Side-chain replacements in a nanobody against a DUF6362 protein

The target was the DUF6362 domain-containing protein from Bathymodiolus platifrons methanotrophic gill symbiont.

Target sequence: MSWTEKMVAERFEACVKTLRKLPAVRMGGYVSAWPDIVYTPKEINRQEPKPIRFTALPDEITRMEETLTWIHWVNEAERHLIWLRAYRVPWRVVARKTGVPRTSAQRYWEEALRKIARCLEAERNAA

Starting nanobody, numbered sequentially along the chain: QVQLQESGGGLVQAGGSLRLSCAASGNSLDLLLMGWYRQAPGKEREFVAAIALLGTTVYADSVKGRFTISRDNAKNTVYLQMNSLKPEDTAVYYCASILSDYWGQGTQVTVSS

In silico complex, binder last:
Amino acid sequence: MSWTEKMVAERFEACVKTLRKLPAVRMGGYVSAWPDIVYTPKEINRQEPKPIRFTALPDEITRMEETLTWIHWVNEAERHLIWLRAYRVPWRVVARKTGVPRTSAQRYWEEALRKIARCLEAERNAA
Amino acid sequence: QVQLQESGGGLVQAGGSLRLSCAASGNSLDLLLMGWYRQAPGKEREFVAAIALLGTTVYADSVKGRFTISRDNAKNTVYLQMNSLKPEDTAVYYCASILSDYWGQGTQVTVSS
């Protein structure tokens, strides 16, 4: 019924799974401010995707696009934490990449998810 | 690199309409979520609207029902149709590649009473 931090986190994880199913060739060469983990060279270069498992379903794409719109409620630093954890980057690596102690990074990440959950609840109640 | 070029701003009377355009170039993943932000003098930049690649949209509450975001993927162009304009809509409007945090130079919209 109500949006929770866990539900928001799970939707971002699902968003990443769907992004990985999108063809890299159709999107061209990639140079971006996105975290490097969205396009890990080892995942692209070393593991051939099985054809059936790497086709995104229409419902997955719809949910991915809905989830993408949620990032407008949070700032750049919050988005970075959300994406790193959506890719399941271990907290020790998150702390190293951001220069923020592990406990603080976890707290900031939880606060960002809570902000999104509150915004989703506010939209639901206004409808 | 992402390059964004806004156009279509100008001076318009309250109640009027204006259509902004944003010509984009860059990596397709950088263009997955495109949108518009605005900044009035002395205020923080605020979200206006966003559109994902296949047409999923979201709007700020202050513009719902008056503004419509759209995109033409063949032209890599994003549009903001602004109807029923109010003086409060006066701002510099920025096109954004939201996932990549790239911004255009901005286009001025001035709504006179």

All structures and outcomes described here were computed, and none was tested by experiment.

1. The first candidate carried L32V in CDR1 and S100L in CDR3. Predicted binding was weaker than for the starting design, which remained the template, meaning the best design so far. The nanobody's L32 had only grazed target L19, and its S100 had brushed target S32, A33 and W34. The candidate could not be placed reliably on the target, and these faint contacts did not reveal which replacement was responsible.

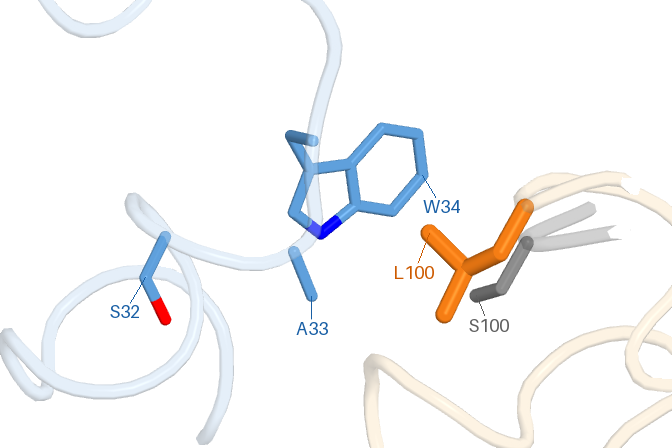
S100L beside target S32, A33 and W34, with the old side chain gray, the new one orange and target residues blue, as in all the close-ups. Only one of the repeated predictions is pictured each time, with dashes for its possible hydrogen bonds; the text goes by what most predictions agree on, which may be fewer bonds.

2. V58Q, in CDR2, weakened predicted binding and was dropped. The valine had rested against T69 and H72 on a target helix, whereas the glutamine candidate had no dependable pose. A longer side chain ending in a polar amide may have been hard to accommodate where the compact valine had sat.

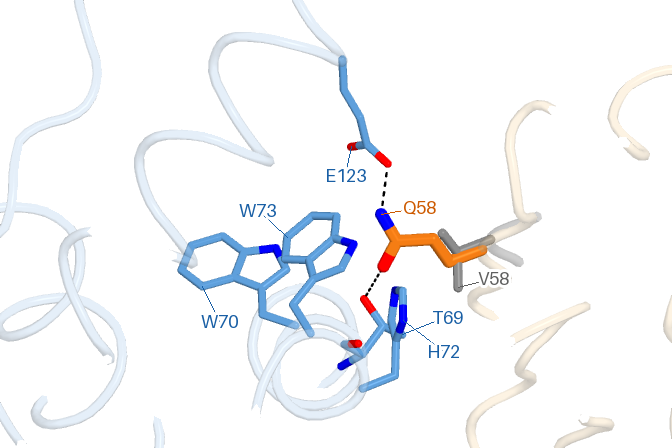
V58Q with target T69, W70, H72, W73 and E123.

3. N27W in CDR1 was combined with L54H in CDR2. Predicted binding was much weaker, and the template was unchanged. N27 had made only glancing contact with target G28, G29, V31 and Y39. L54 had packed against target I61 and E65 and formed a backbone hydrogen bond to E65. With no reliable pose for the candidate, the added bulk at position 27 and the added polarity at 54 were both possible causes.

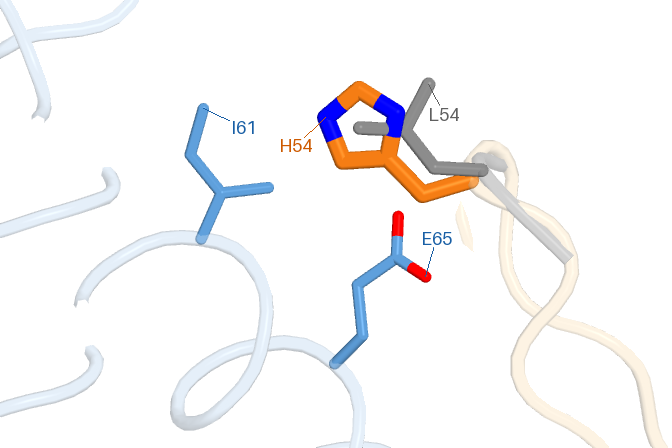
L54H near target I61 and E65, with the candidate laid onto the template's pose.

4. S28R in CDR1 and I98L in CDR3 together made predicted binding much stronger, and this candidate became the template. Neither serine nor arginine at position 28 held a steady contact with the target. I98 had packed on target I71, with a backbone hydrogen bond to R79; in this model, L98 lay against H72 instead. Leucine branches farther from the backbone than isoleucine, which may have suited the histidine ring, but the gain could not be assigned to either replacement alone.

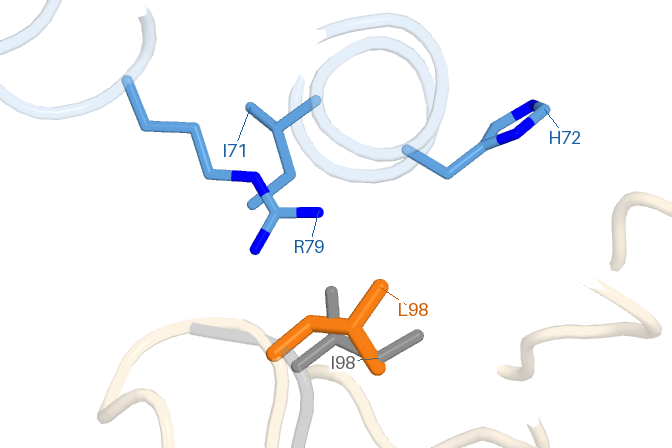
I98L with target I71, H72 and R79.

5. With L98S, predicted binding became much weaker, so the leucine stayed. It had covered part of target H72, and the serine candidate found no convincing position on the target. A small, polar side chain probably could not supply the nonpolar surface that leucine had offered the ring.

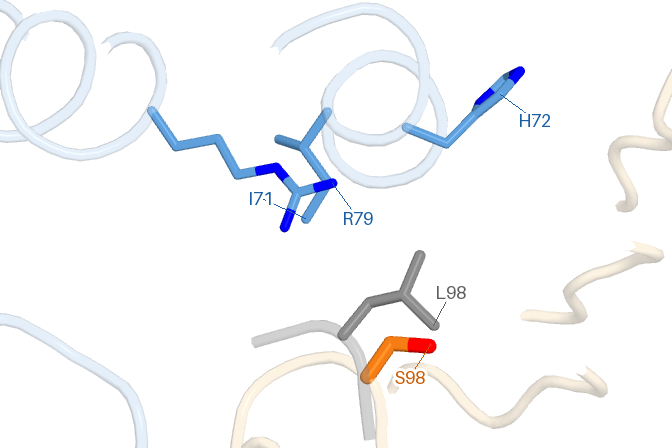
L98S with target I71, H72 and R79.

6. T56S, in CDR2, gave much weaker predicted binding and was discarded. The threonine had both hydrogen-bonded to target E65 and packed against it. Serine kept the hydrogen bond but lost the packing. Since the two differ only by a methyl group, that group probably mattered, either by covering the glutamate's side-chain carbons or by holding the hydroxyl in a favorable orientation.

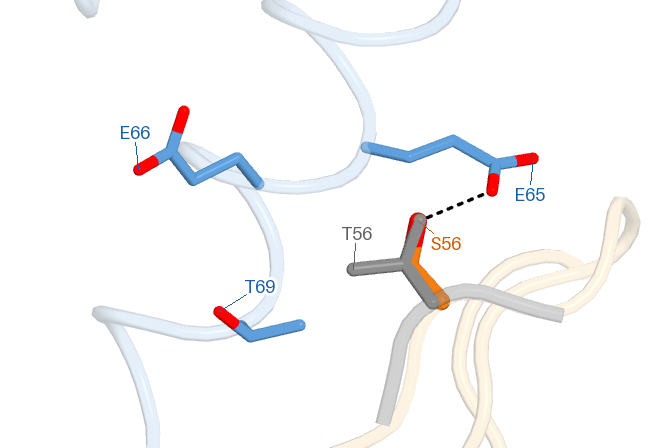
T56S with target E65, E66 and T69.

7. The next candidate carried L98A. Its predicted binding was much weaker, and the template stood. Where leucine had packed on target H72, alanine merely brushed I71. Taken with the serine result, this suggested that being nonpolar was not sufficient here: the side chain also needed enough length to reach the target.

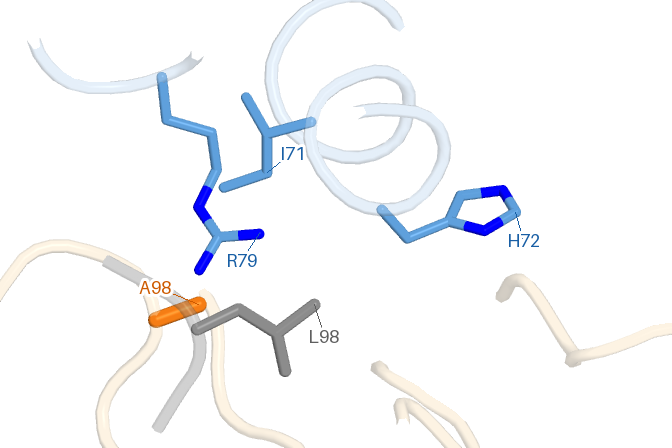
L98A with target I71, H72 and R79.

8. Pairing N27F with L98E left predicted binding much weaker, and neither was kept. In the template, N27 had lain against target Y30 and L98 against H72; the candidate had no trustworthy pose. A charged carboxylate in place of leucine's hydrocarbon tip was a plausible cause, given the other results at position 98, although the phenylalanine may also have contributed.

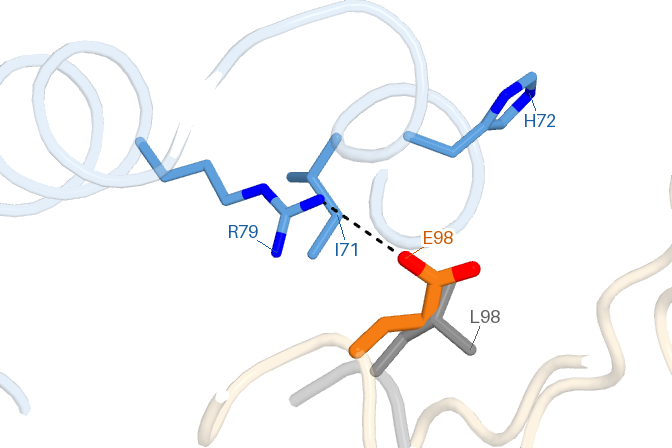
L98E with target I71, H72 and R79.

9. L29K, in CDR1, left predicted binding about the same and was not carried forward. The leucine had packed on V25 in a target loop, while the lysine only skimmed target L19. The pose shifted, however, and the nanobody's R28 took up contact with V25. This exchange may have offset the loss, showing how a neighboring residue can take over a contact.

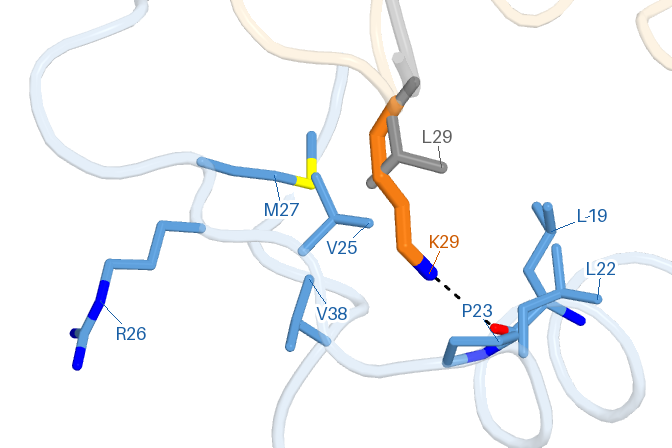
L29K with target L19, L22, P23, V25, R26, M27 and V38.

10. Predicted binding fell sharply with L33D, in CDR1, and the template was retained. L33 had sat against target L68, T69 and I71, a largely nonpolar stretch of helix. The aspartate candidate could not be positioned with confidence. Burying a carboxylate there would mean stripping away its water with little in return, a likely reason for the result.

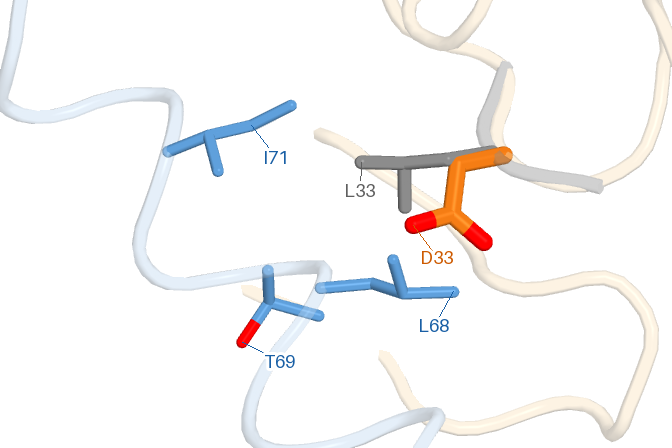
L33D near target L68, T69 and I71, with the candidate laid onto the template's pose.

11. L54F strengthened predicted binding and was adopted into the template. Just before this replacement, L54 had packed only against target E65, to which its backbone was also hydrogen-bonded. Phenylalanine preserved both interactions and reached target I61 as well. Its broad, nonpolar ring apparently spanned these residues, a helical turn apart, better than leucine did.

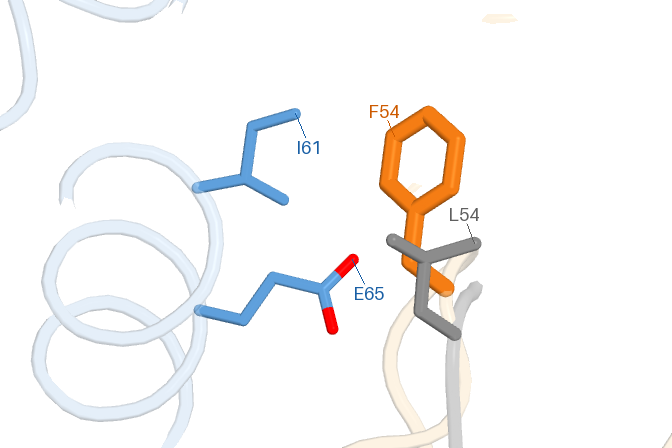
L54F with target I61 and E65.

12. L32T in CDR1, together with L99G in CDR3, produced much weaker predicted binding, and both were dropped. Threonine still packed on target L68, as L32 had. L99, however, had nestled among target W34, L68, I71 and W83, and glycine left only a faint touch on W83. The pose shifted: the nanobody's F54 gained contact with target L22 and M64, while L98 packed on target R79 but lost a backbone hydrogen bond it had made to that residue in the template. Emptying the hydrophobic site at position 99 seemed the likelier cause, though it was not tested alone.

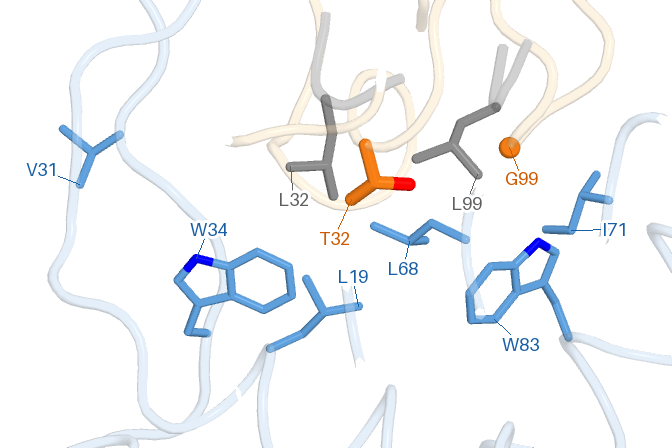
L99G and L32T with target L19, V31, W34, L68, I71 and W83.

13. L32W was then combined with L99G. Predicted binding was much weaker, so the template did not change. The tryptophan kept the contact with target L68, extended to L22 and M64, and hydrogen-bonded to E65. Meanwhile G99 scarcely reached target I71, and the nanobody's L29 lost its packing on target V25. Both a smaller and a larger residue at position 32 had now given the same outcome alongside glycine, which pointed to the loss of L99 as the common cause. New contacts at one position did not appear to make up for it.

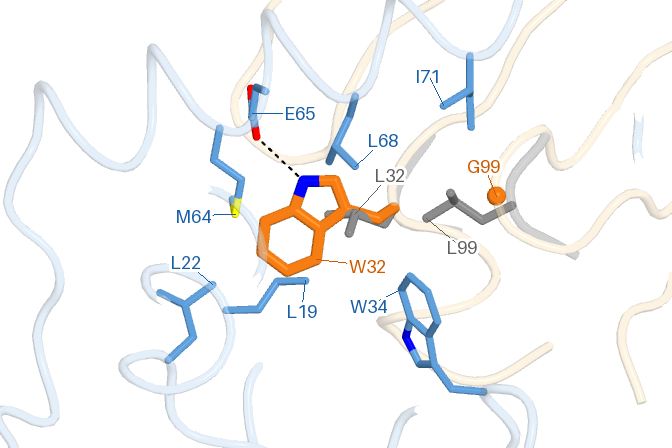
L32W and L99G with target L19, L22, W34, M64, E65, L68 and I71.

14. The CDR1 replacements R28Q and L33K led to much weaker predicted binding and were discarded. R28 had only lightly touched target A24, whereas L33 had been seated on target L68, T69 and I71. No reliable pose emerged. The earlier aspartate result suggested that this patch disfavored a charge of either sign, although an effect of losing the arginine could not be excluded.

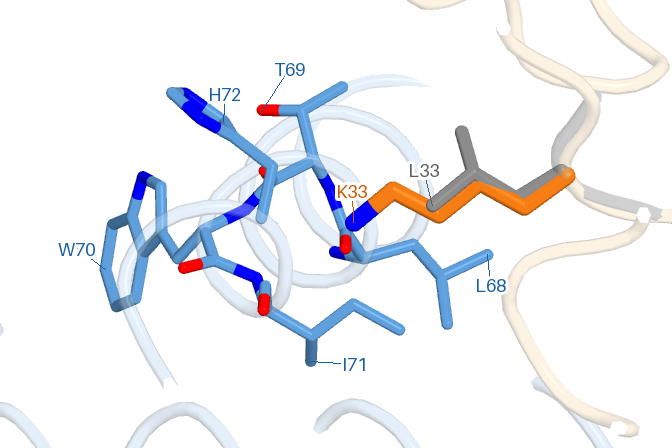
L33K near target L68, T69, W70, I71 and H72, with the candidate laid onto the template's pose.

15. For L29W, predicted binding was stronger, and the candidate became the template. The leucine had lain on target V25 and V31; in a shifted pose, the tryptophan packed on target W83 instead. The nanobody's L32 gained contact with target L19, while L99 lost contact with target W34. Packing between the large aromatic side chains may have supplied something that neither leucine nor lysine had, though the rearrangement as a whole could also have contributed.

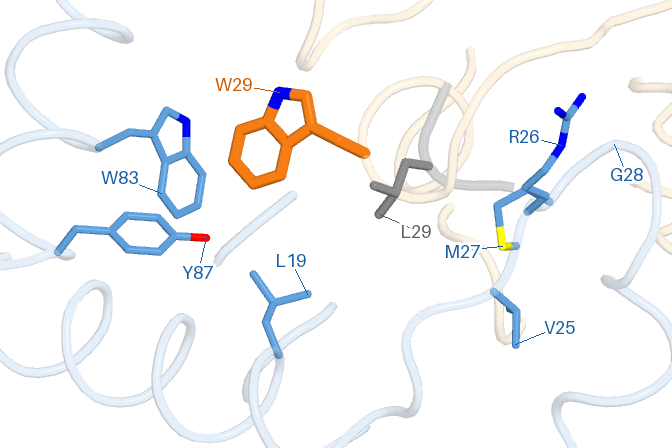
L29W with target L19, V25, R26, M27, G28, W83 and Y87.

16. F54W made little difference to predicted binding, and phenylalanine was retained. In this template, F54 packed on target L22, I61 and E65, with its backbone hydrogen-bonded to E65. Tryptophan kept all of these and added target M64, but the nanobody's L32 lost contact with target L19. The site evidently had room for the larger ring, and the gain and loss may have canceled.

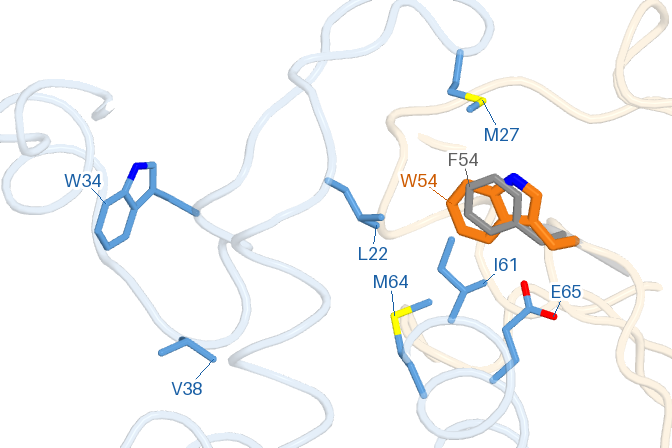
F54W with target L22, M27, W34, V38, I61, M64 and E65.

17. Predicted binding was essentially unchanged by V58A, and the template kept its valine. Alanine still packed on target T69 but no longer reached H72, while the nanobody's T56 picked up contact with target E66. Position 58 thus seemed to tolerate a smaller side chain more readily than the longer, polar glutamine tried in the starting design.

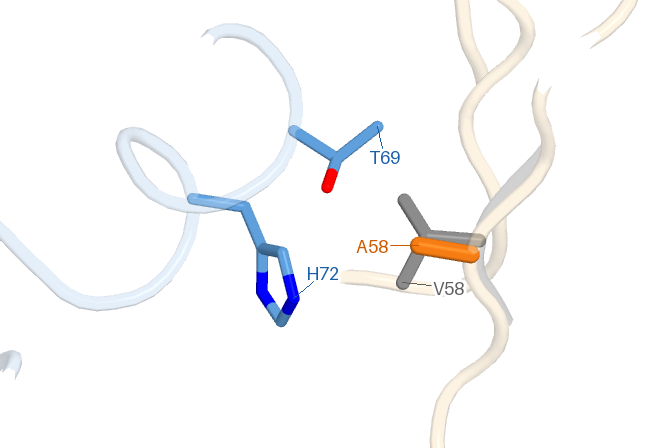
V58A with target T69 and H72.

18. L33V resulted in weaker predicted binding and was not adopted. Valine held on to target L68 and I71 but lost the contact leucine had made with T69. Elsewhere, the nanobody's F54 gained target M64 and L98 gained I71, while L99 lost L68. The penalty was milder than with aspartate, consistent with a site that preferred a nonpolar side chain and was filled better by the longer leucine.

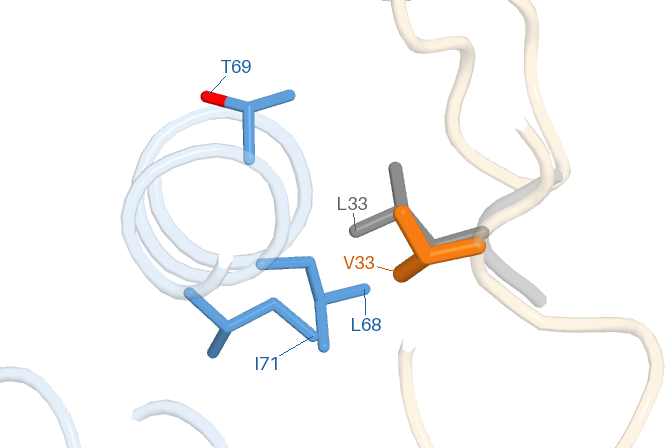
L33V with target L68, T69 and I71.

The best design overall was candidate 15, which carried S28R, L29W, L54F and I98L. Its predicted binding was much stronger than that of the starting nanobody, and its interface was modeled with confidence.

Final nanobody: QVQLQESGGGLVQAGGSLRLSCAASGNRWDLLLMGWYRQAPGKEREFVAAIALFGTTVYADSVKGRFTISRDNAKNTVYLQMNSLKPEDTAVYYCASLLSDYWGQGTQVTVSS

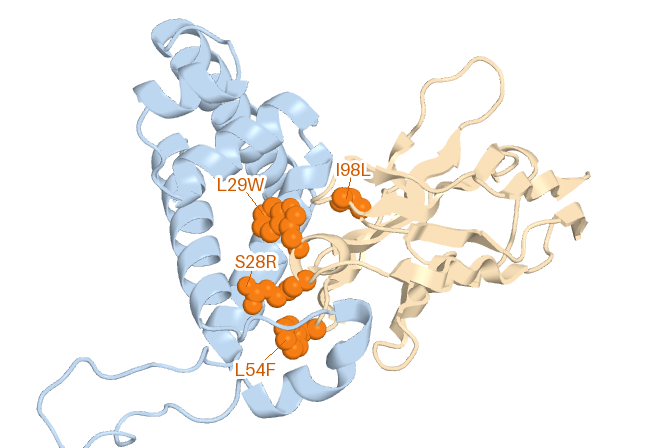
The final complex, with the target pale blue, the nanobody pale orange and the side chains that differ from the start shown as orange spheres.

The predictions favored a binder that covered the target's helical surface from L68 to H72, and nearby W83, with well-fitted hydrophobic side chains. Leucine was preferred at nanobody position 33, against target L68, T69 and I71, and at 98, against H72. L99, on target L68, I71 and W83, also appeared important, although it was only replaced in pairs. Large aromatic residues were favored at position 29, where tryptophan met target W83, and at 54, where phenylalanine or tryptophan covered target L22, I61 and E65. Valine or alanine sufficed at 58.

Polar contacts complemented this packing. Target E65 formed hydrogen bonds with the CDR2 backbone from L53 to T56 and with the side chain of T56, where threonine was clearly preferred to serine. Target R79 was held by hydrogen bonds from the nanobody's Y37 and L98 backbone and by a salt bridge with D101, which also lay near the like charge of target E76. The nanobody's R28 packed on target L22 and hydrogen-bonded to the backbone of P23. The separate contributions of R28, Y37 and D101 were not established.

The predictions argued against charged or shorter side chains at nanobody positions 33 and 98, glycine at 99, serine at 56 and glutamine at 58. They favored added bulk only where it reached more of the target without sacrificing the central packing.